# Side-chain substitutions in a minibinder against a cupin domain protein

The target is the (S)-ureidoglycine aminohydrolase cupin domain-containing protein from Alphaproteobacteria.

Target sequence: MATPSIVSFDSVSPEREESLPAAEKLISGTPHQLTENIYEGASGKFFTGFWSSDIGKWHVNYDGEEEFCHILEGEIILTSTEGEAQEFRAGDRFVVPAGFTGTWETVVPCKKLYVISLVG

Starting binder sequence: DIDLSNFDDIDNPILAFGFKLSYHRIAANFRSGRLSGREAARELRSLRDRFARPMKGPRGRRAIAELLAEAEQ

This is the structural model for those sequences.
Amino acid sequence: MATPSIVSFDSVSPEREESLPAAEKLISGTPHQLTENIYEGASGKFFTGFWSSDIGKWHVNYDGEEEFCHILEGEIILTSTEGEAQEFRAGDRFVVPAGFTGTWETVVPCKKLYVISLVG
Amino acid sequence: DIDLSNFDDIDNPILAFGFKLSYHRIAANFRSGRLSGREAARELRSLRDRFARPMKGPRGRRAIAELLAEAEQ
């Protein structure tokens, strides 16, 4: 079998999808989201690309997934169900560990580079 | 093929999109004959298994089950 080719983000014409959080998860705003799927691994468990969001706040639950985030634009706040809040903005990098439950708030319209792994 | 527009059974929109792309690719390949029924069934079971935890509702599971039943005929 031939060695698979290296995938440069710049050479991909990504599939795109616009979305909103589910109505029952939405807390405030009308956070229009855009997902640009750059690459899905052969296992079907590895995803990387770009995601953006308008101002808004919604509930999130990371059961079965973990996510590396690099914020490229804007500002967000992640708050756990226990009330611990952390703010991230352009240039910041963080990991949402598997099982995290809380809220995502986009405070300034944002864009991130993501890497998601399905766990389990 | 089930219409998965406005699919909110997976909370993370990135994974919801990834699931839909995989489902529709398998369906298209089965319909076109690029996958046999046996091959399509194998891919559908893999899709079901790896999305089991993020899948919070029945629509994705039902979509897979219906196409799987067709592929196994």

Every structure here is a computed model, and every verdict on binding is a prediction drawn from scoring the modelled interface, not a measurement.

## Helix 2 and the loop that follows

The first design carries Phe51→Thr in the binder's helix 2, and it ranks lower than its parent, the starting sequence. The phenyl ring rests against target Leu118, whereas threonine finds no lasting partner. Binder Phe19 and Pro54 now reach Leu118, but binder Ser22 loses its hydrogen bond to target Glu40. A small polar side chain probably covers the leucine less well than a ring does. Phe51 stays.

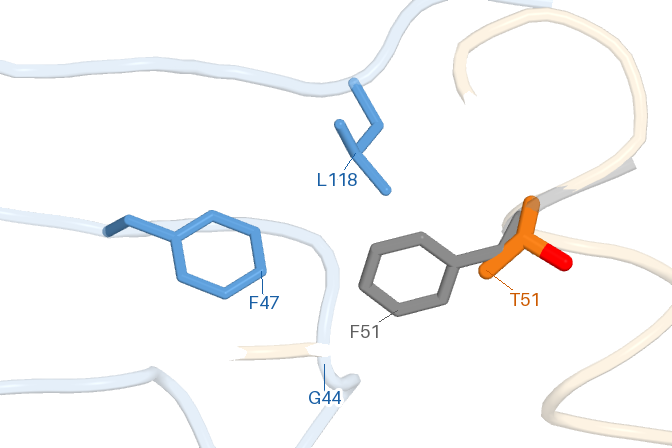
Phe51→Thr, with the old side chain in gray, the new one in orange, and target Gly44, Phe47 and Leu118 in blue. These views use one predicted model apiece and draw its polar contacts as dashes; the text goes by what most predictions agree on, which may be fewer bonds.

Arg53→Lys, in the following loop, is predicted to be tolerated, with no real change in rank. Both side chains lie against target Asp63 and Gly64, but only arginine forms a salt bridge with Asp63. Keeping a positive charge nearby may be enough. A tie does not replace the parent, so Arg53 remains.

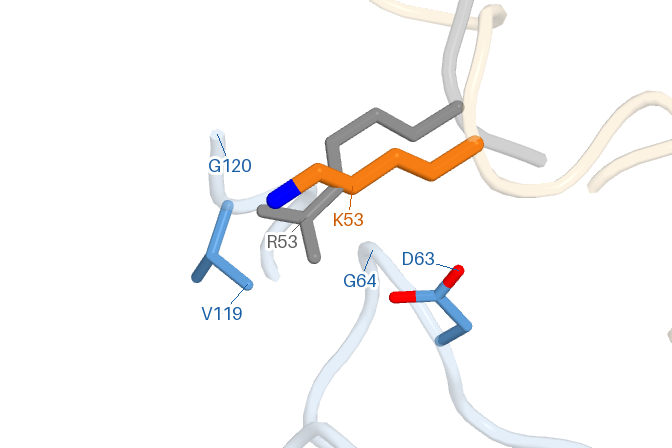
Arg53→Lys beside target Asp63, Gly64 and Val119.

## The start of helix 1 and the loops

Pro13→Tyr + Ile14→Arg is far inferior by the score. In the parent, binder Pro13 only grazes the target, while Ile14 nestles among target Thr35, Trp51, Tyr114 and Ile116. The new design cannot be placed reliably, so its contacts are unknown. A charge in that largely nonpolar site could be costly, as could replacing a proline at the start of a helix, but the effects cannot be separated. Neither substitution is kept.

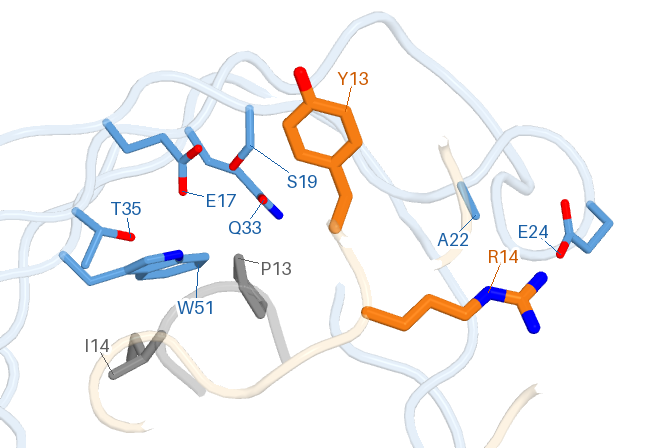
Pro13→Tyr + Ile14→Arg laid onto the parent's pose, near target Ser19, Gln33, Thr35 and Trp51.

With Asp11→Val + Pro54→Asp, the design ranks far lower and is discarded. Again the model yields no trustworthy placement. Valine cannot make the salt bridge that binder Asp11 forms with target Lys25. Binder Pro54 sits at the fringe of target Asp63, Gly64 and Leu118, where an aspartate might be repelled by Asp63. Either change, or both, could be responsible.

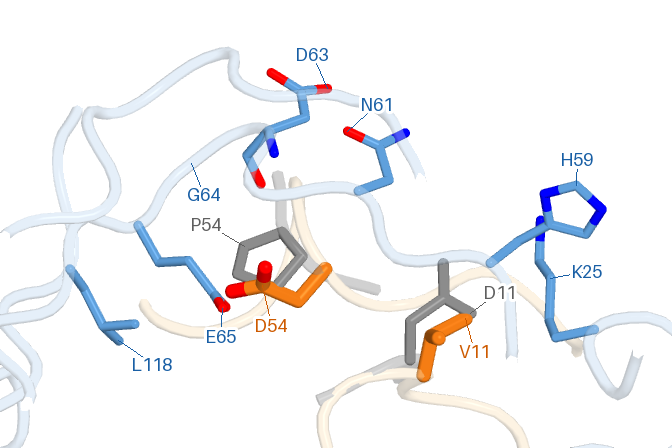
Asp11→Val + Pro54→Asp, with target Lys25, Asp63, Gly64 and Leu118.

## Helix 1 against the target's strands

Gly18→Ala is predicted to be advantageous. Glycine hardly reaches target Glu40 and Phe47, while alanine's methyl group settles against the Phe47 ring. The gain plausibly comes from this added nonpolar contact, and perhaps from alanine's greater preference for a helix. This design becomes the parent.

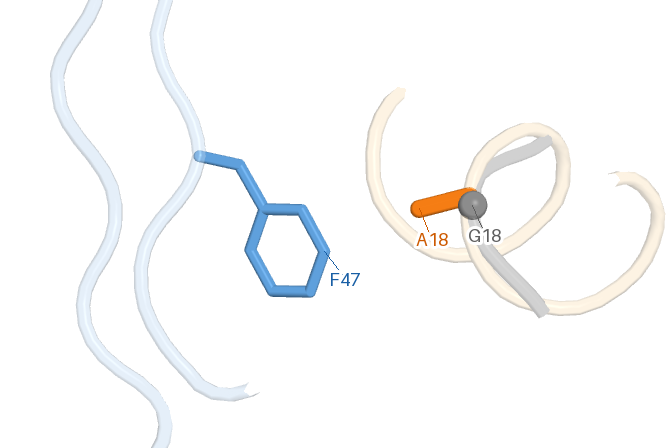
Gly18→Ala next to target Phe47.

Ala18→Phe, at the same position, leaves the rank about where it was. The ring keeps the contact with target Phe47 and extends to Asn37 and Glu40. Meanwhile, binder Asn12 loses a hydrogen bond to target Glu67, and binder Phe17 comes away from target Arg16 and Thr35. Gains and losses appear to cancel, which is a reason to look beyond the substituted residue. The parent keeps Ala18.

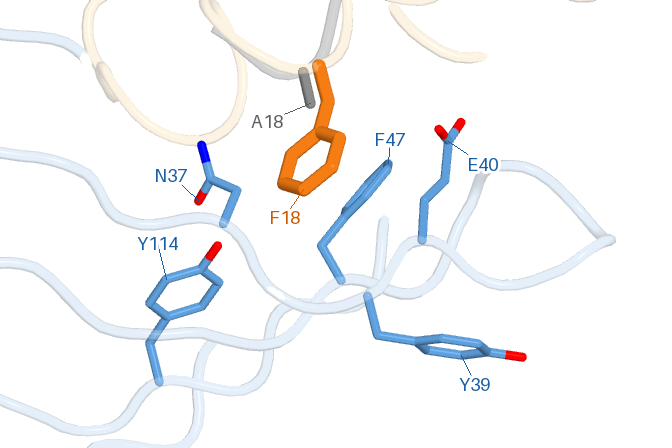
Ala18→Phe among target Asn37, Tyr39, Glu40 and Phe47.

The design with Leu15→Val is level with the parent by the score. Leucine touches target Phe47, Glu65, Ile116 and Leu118. The shorter valine retains Ile116 and Leu118, and binder Pro54 gains a contact with target Gly64. The retained aliphatic contacts may be the ones that matter most here. Leu15 is carried forward.

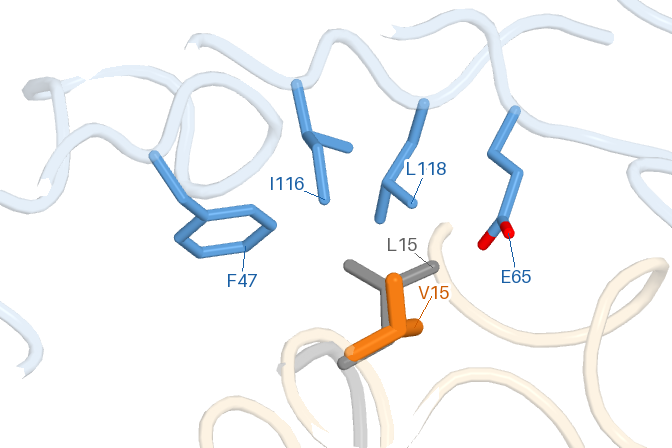
Leu15→Val facing target Phe47, Glu65, Ile116 and Leu118.

With Ile14→Val + Leu21→Arg, the modelled interaction gets stronger. Binder Val14 still meets target Thr35, Tyr114 and Ile116, but exchanges Trp51 for Phe47. Binder Arg21 gives up leucine's contacts with target Glu15 and Asn37 and forms a salt bridge with Glu40, a sensible match for this acidic surface.

Elsewhere, binder Pro54 and Lys56 reach target Gly64 and Asn61 respectively, while binder Phe17 leaves target Arg16, Thr35 and Asn37. Because the substitutions arrive together, neither can take the credit alone. Both enter the new parent.

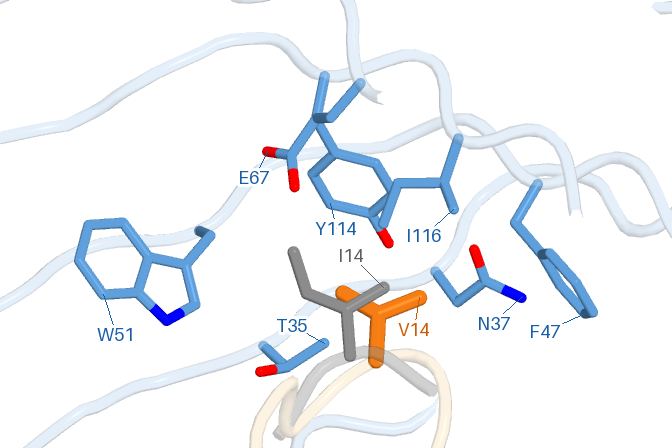
Ile14→Val surrounded by target Thr35, Phe47, Trp51, Tyr114 and Ile116.

## The polar edges and the site around binder position 14

Arg50→Lys in helix 2 makes no appreciable difference to the rank. Arginine hydrogen-bonds to the backbone of target Gly44 and lies along Gly44 and Lys45. Lysine bonds to the backbone of target Ser43 instead and stays against Lys45, so one loop contact seems to stand in for another. The parent is unchanged.

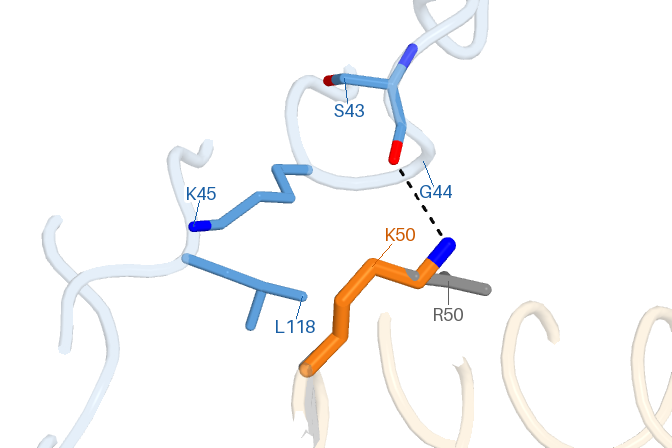
Arg50→Lys by target Ser43, Gly44 and Lys45.

Phe17→Tyr is predicted to be tolerated, without benefit. The parent's ring lies over target Glu15 and Glu17. Tyrosine keeps only Glu17, and binder Lys20 loses its salt bridge to that same glutamate. The steady rank suggests that these contacts contribute little, or are offset in ways the contacts do not show. Phe17 stays.

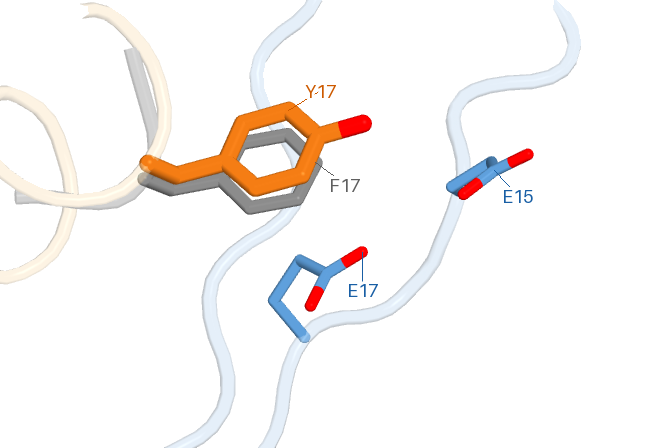
Phe17→Tyr with target Glu15 and Glu17.

Val14→Ile + Arg53→Lys is inferior to the parent by the score. Isoleucine regains target Trp51 and loses Phe47, while lysine drops the salt bridge to target Asp63. Binder Phe17 recovers target Thr35 and Asn37, yet the design still falls. Since Arg53→Lys alone is neutral in the starting design, suspicion leans toward Ile14, although the lysine could behave differently in this parent. Neither is adopted.

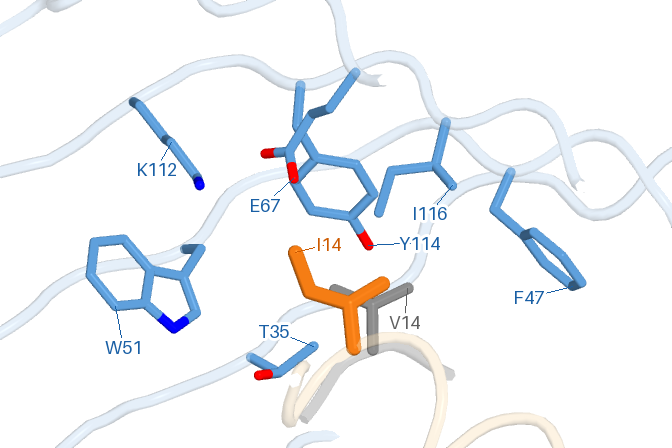
Val14→Ile amid target Thr35, Phe47, Trp51, Tyr114 and Ile116.

After Phe17→Trp, the modelled interaction is about as strong as before. The indole stays on target Glu17 and trades Glu15 for Asn37. Phenylalanine, tyrosine and tryptophan all rank alike, which suggests that this position has room for different aromatic shapes. The parent retains phenylalanine.

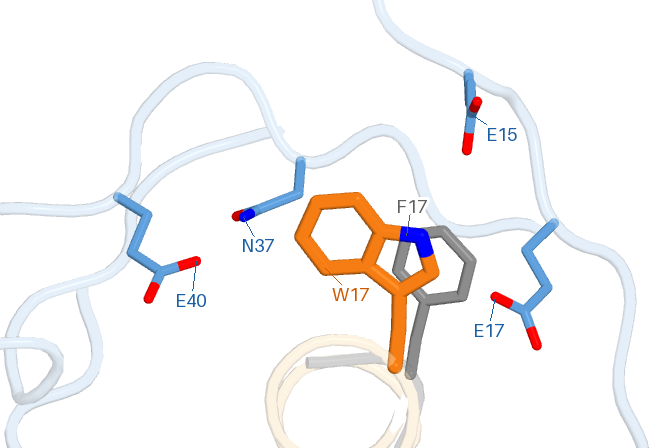
Phe17→Trp near target Glu15, Glu17 and Asn37.

Asp8→Lys + Val14→Ile ranks lower. Binder Lys8 removes a close approach of like charges with target Glu24, keeps the contact with Ala22 and hydrogen-bonds to the backbone of target Leu20, all of which looks helpful. Binder Ile14 again swaps target Phe47 for Trp51, and binder Lys56 loses target Asn61. Two lower-ranked designs now share Val14→Ile, hinting that valine fits this parent better, though neither isolates it. The pair is dropped.

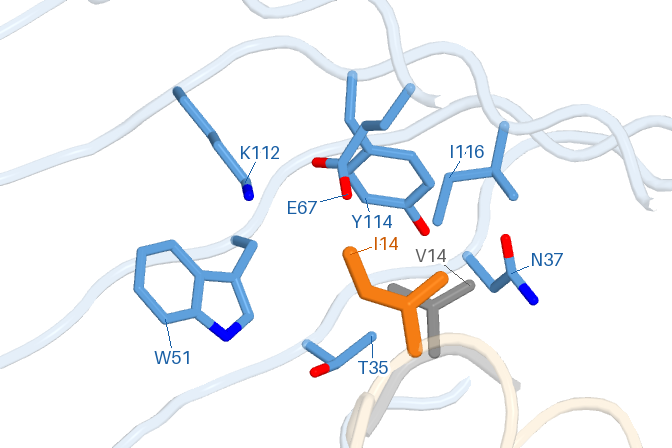
Val14→Ile with target Thr35, Trp51, Tyr114 and Ile116.

## Around target Phe47 and the flanking loops

Val14→Met + Ala18→Lys is predicted to be severely damaging. Methionine loses target Phe47 and stretches to Trp51 and Lys112. Lysine keeps its position's contact with target Phe47, adds Asn37 and forms a salt bridge with Glu40. These added contacts do not explain the fall. Crowding at binder position 14, or the cost of partly burying a charge at 18, might do so. The parent stands.

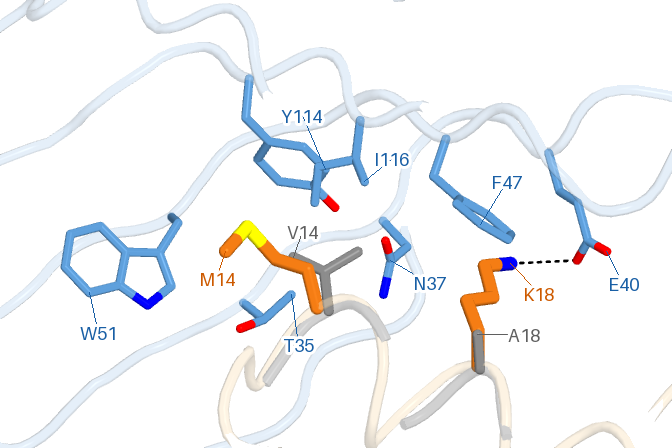
Val14→Met + Ala18→Lys against target Asn37, Glu40, Phe47, Trp51 and Tyr114.

With Asp8→Met + Leu15→Tyr, the modelled interaction gets much weaker. Methionine leaves target Ala22 and finds no stable replacement. Tyrosine keeps all of leucine's partners and adds a hydrogen bond to the backbone of target Ser117, but binder Asn12 loses its bond to target Glu67 and binder Pro54 parts from target Gly64. The bulky ring may disturb its neighbours' fit, although the methionine could share the blame. Both are rejected.

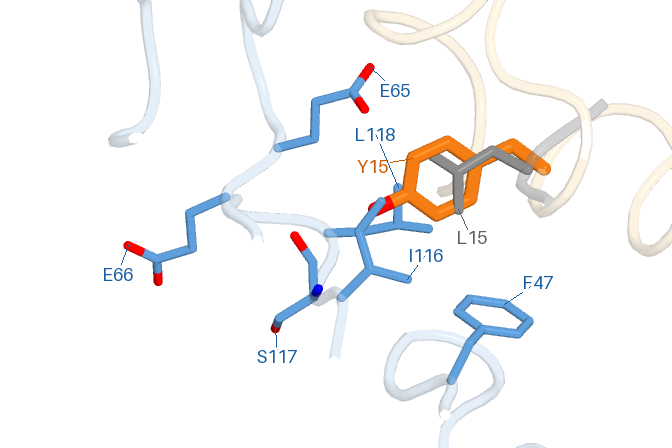
Leu15→Tyr beside target Phe47, Glu65, Ile116, Ser117 and Leu118.

Arg50→Gly ranks alongside the parent. Removing the side chain abolishes the hydrogen bond to target Gly44 and leaves only a faint brush with Lys45 and Leu118. Helix 1 contacts also shift, with binder Arg21 taking over from Lys20 in the salt bridge to target Glu17. As both lysine and glycine are tolerated, Arg50 appears dispensable, but it remains in the parent.

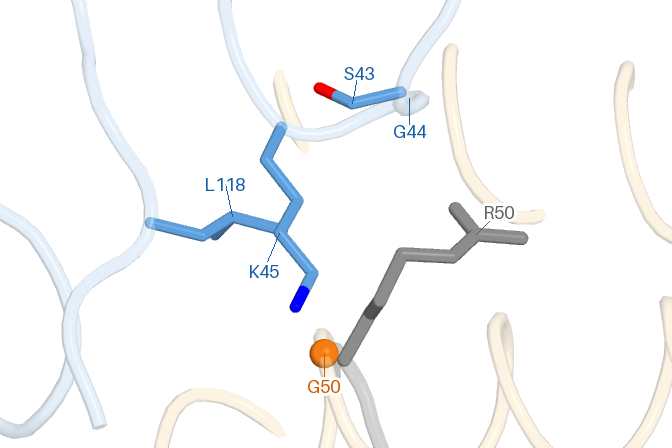
Arg50→Gly near target Ser43, Gly44, Lys45 and Leu118.

Asp11→Thr is neutral by the score. The salt bridge to target Lys25 disappears, and threonine only skims Lys25 and His59. Salt bridges between loops often bring little net gain because water competes for both charges, and that may apply here. Asp11 is kept.

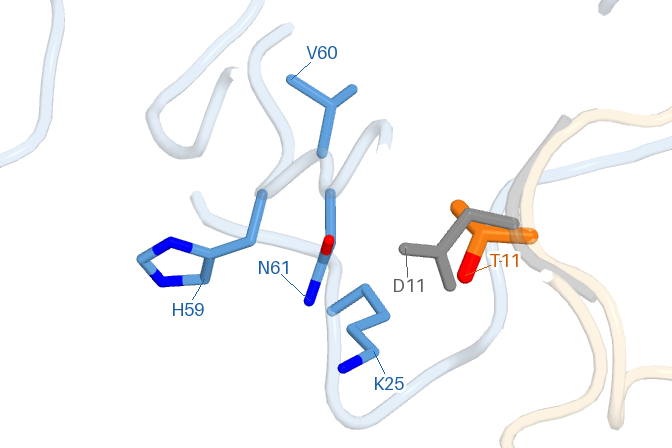
Asp11→Thr with target Lys25, His59 and Asn61.

Ala18→Phe, now made in the parent containing Val14 and Arg21, is superior by the score and is adopted. As before, the ring extends alanine's contact with target Phe47 to Asn37 and Glu40. This time its binder neighbours gain too: Pro13 meets target Thr35, Phe17 meets target Asn37, and Arg21 meets target Glu15. The only loss is binder Val14's contact with Phe47. The changes at positions 14 and 21 presumably let the helix accommodate the ring, showing how a substitution that is neutral in one parent can help in another.

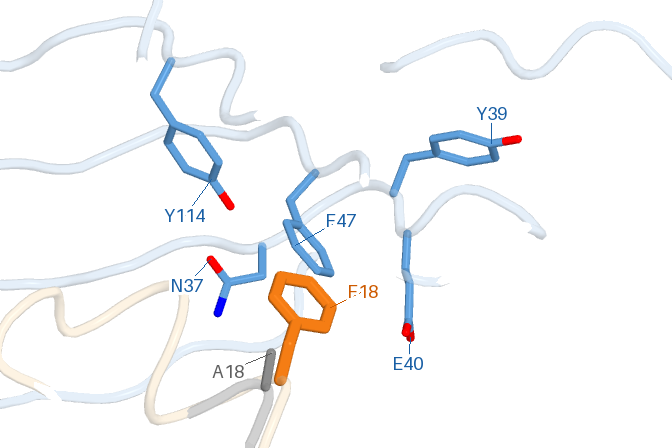
Ala18→Phe with target Asn37, Tyr39, Glu40, Phe47 and Tyr114.

## The whole interface

The best design carries Ile14→Val + Gly18→Phe + Leu21→Arg. It ranks far higher than the starting binder, and its interface is predicted with confidence.

Final binder sequence: DIDLSNFDDIDNPVLAFFFKRSYHRIAANFRSGRLSGREAARELRSLRDRFARPMKGPRGRRAIAELLAEAEQ

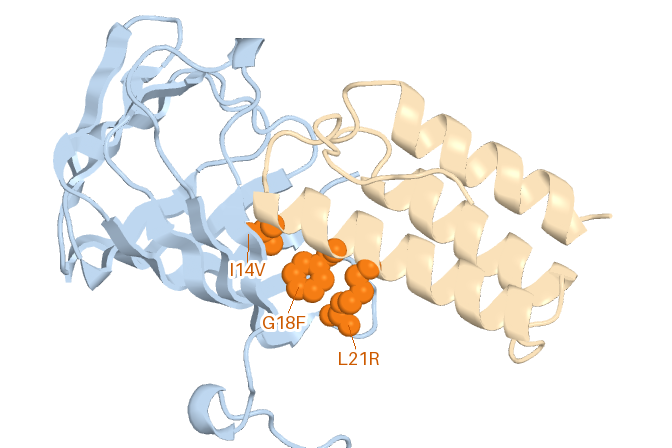
The final complex, with the target in pale blue, the binder in pale orange and the side chains that differ from the start as orange spheres.

The predictions favor a binder whose helix 1 lays well-fitted nonpolar side chains on the target's strands. At position 14 they lean toward a compact valine against target Thr35, Tyr114 and Ile116. Position 15 takes leucine or valine against target Ile116 and Leu118. Position 18 benefits from covering target Phe47: alanine outranks glycine, and phenylalanine outranks alanine when the binder also has Val14 and Arg21. That arginine complements the acidic edge, forming salt bridges with target Glu15 and Glu40 in the final model. On helix 2, phenylalanine at 51, against target Leu118, is preferred to threonine.

The periphery appears more forgiving. Binder position 17 accepts each aromatic residue tried, and positions 11, 50 and 53 can individually give up a salt bridge or hydrogen bond at little predicted cost.

The predictions argue against long or charged side chains at binder position 14, lysine at 18, tyrosine at 13 or 15, and aspartate at 54 near target Asp63. Each of these warnings comes from paired substitutions and is therefore tentative. Overall, the models favor a close nonpolar fit around target Phe47, Ile116 and Leu118, bordered by positive charge facing the target's glutamates.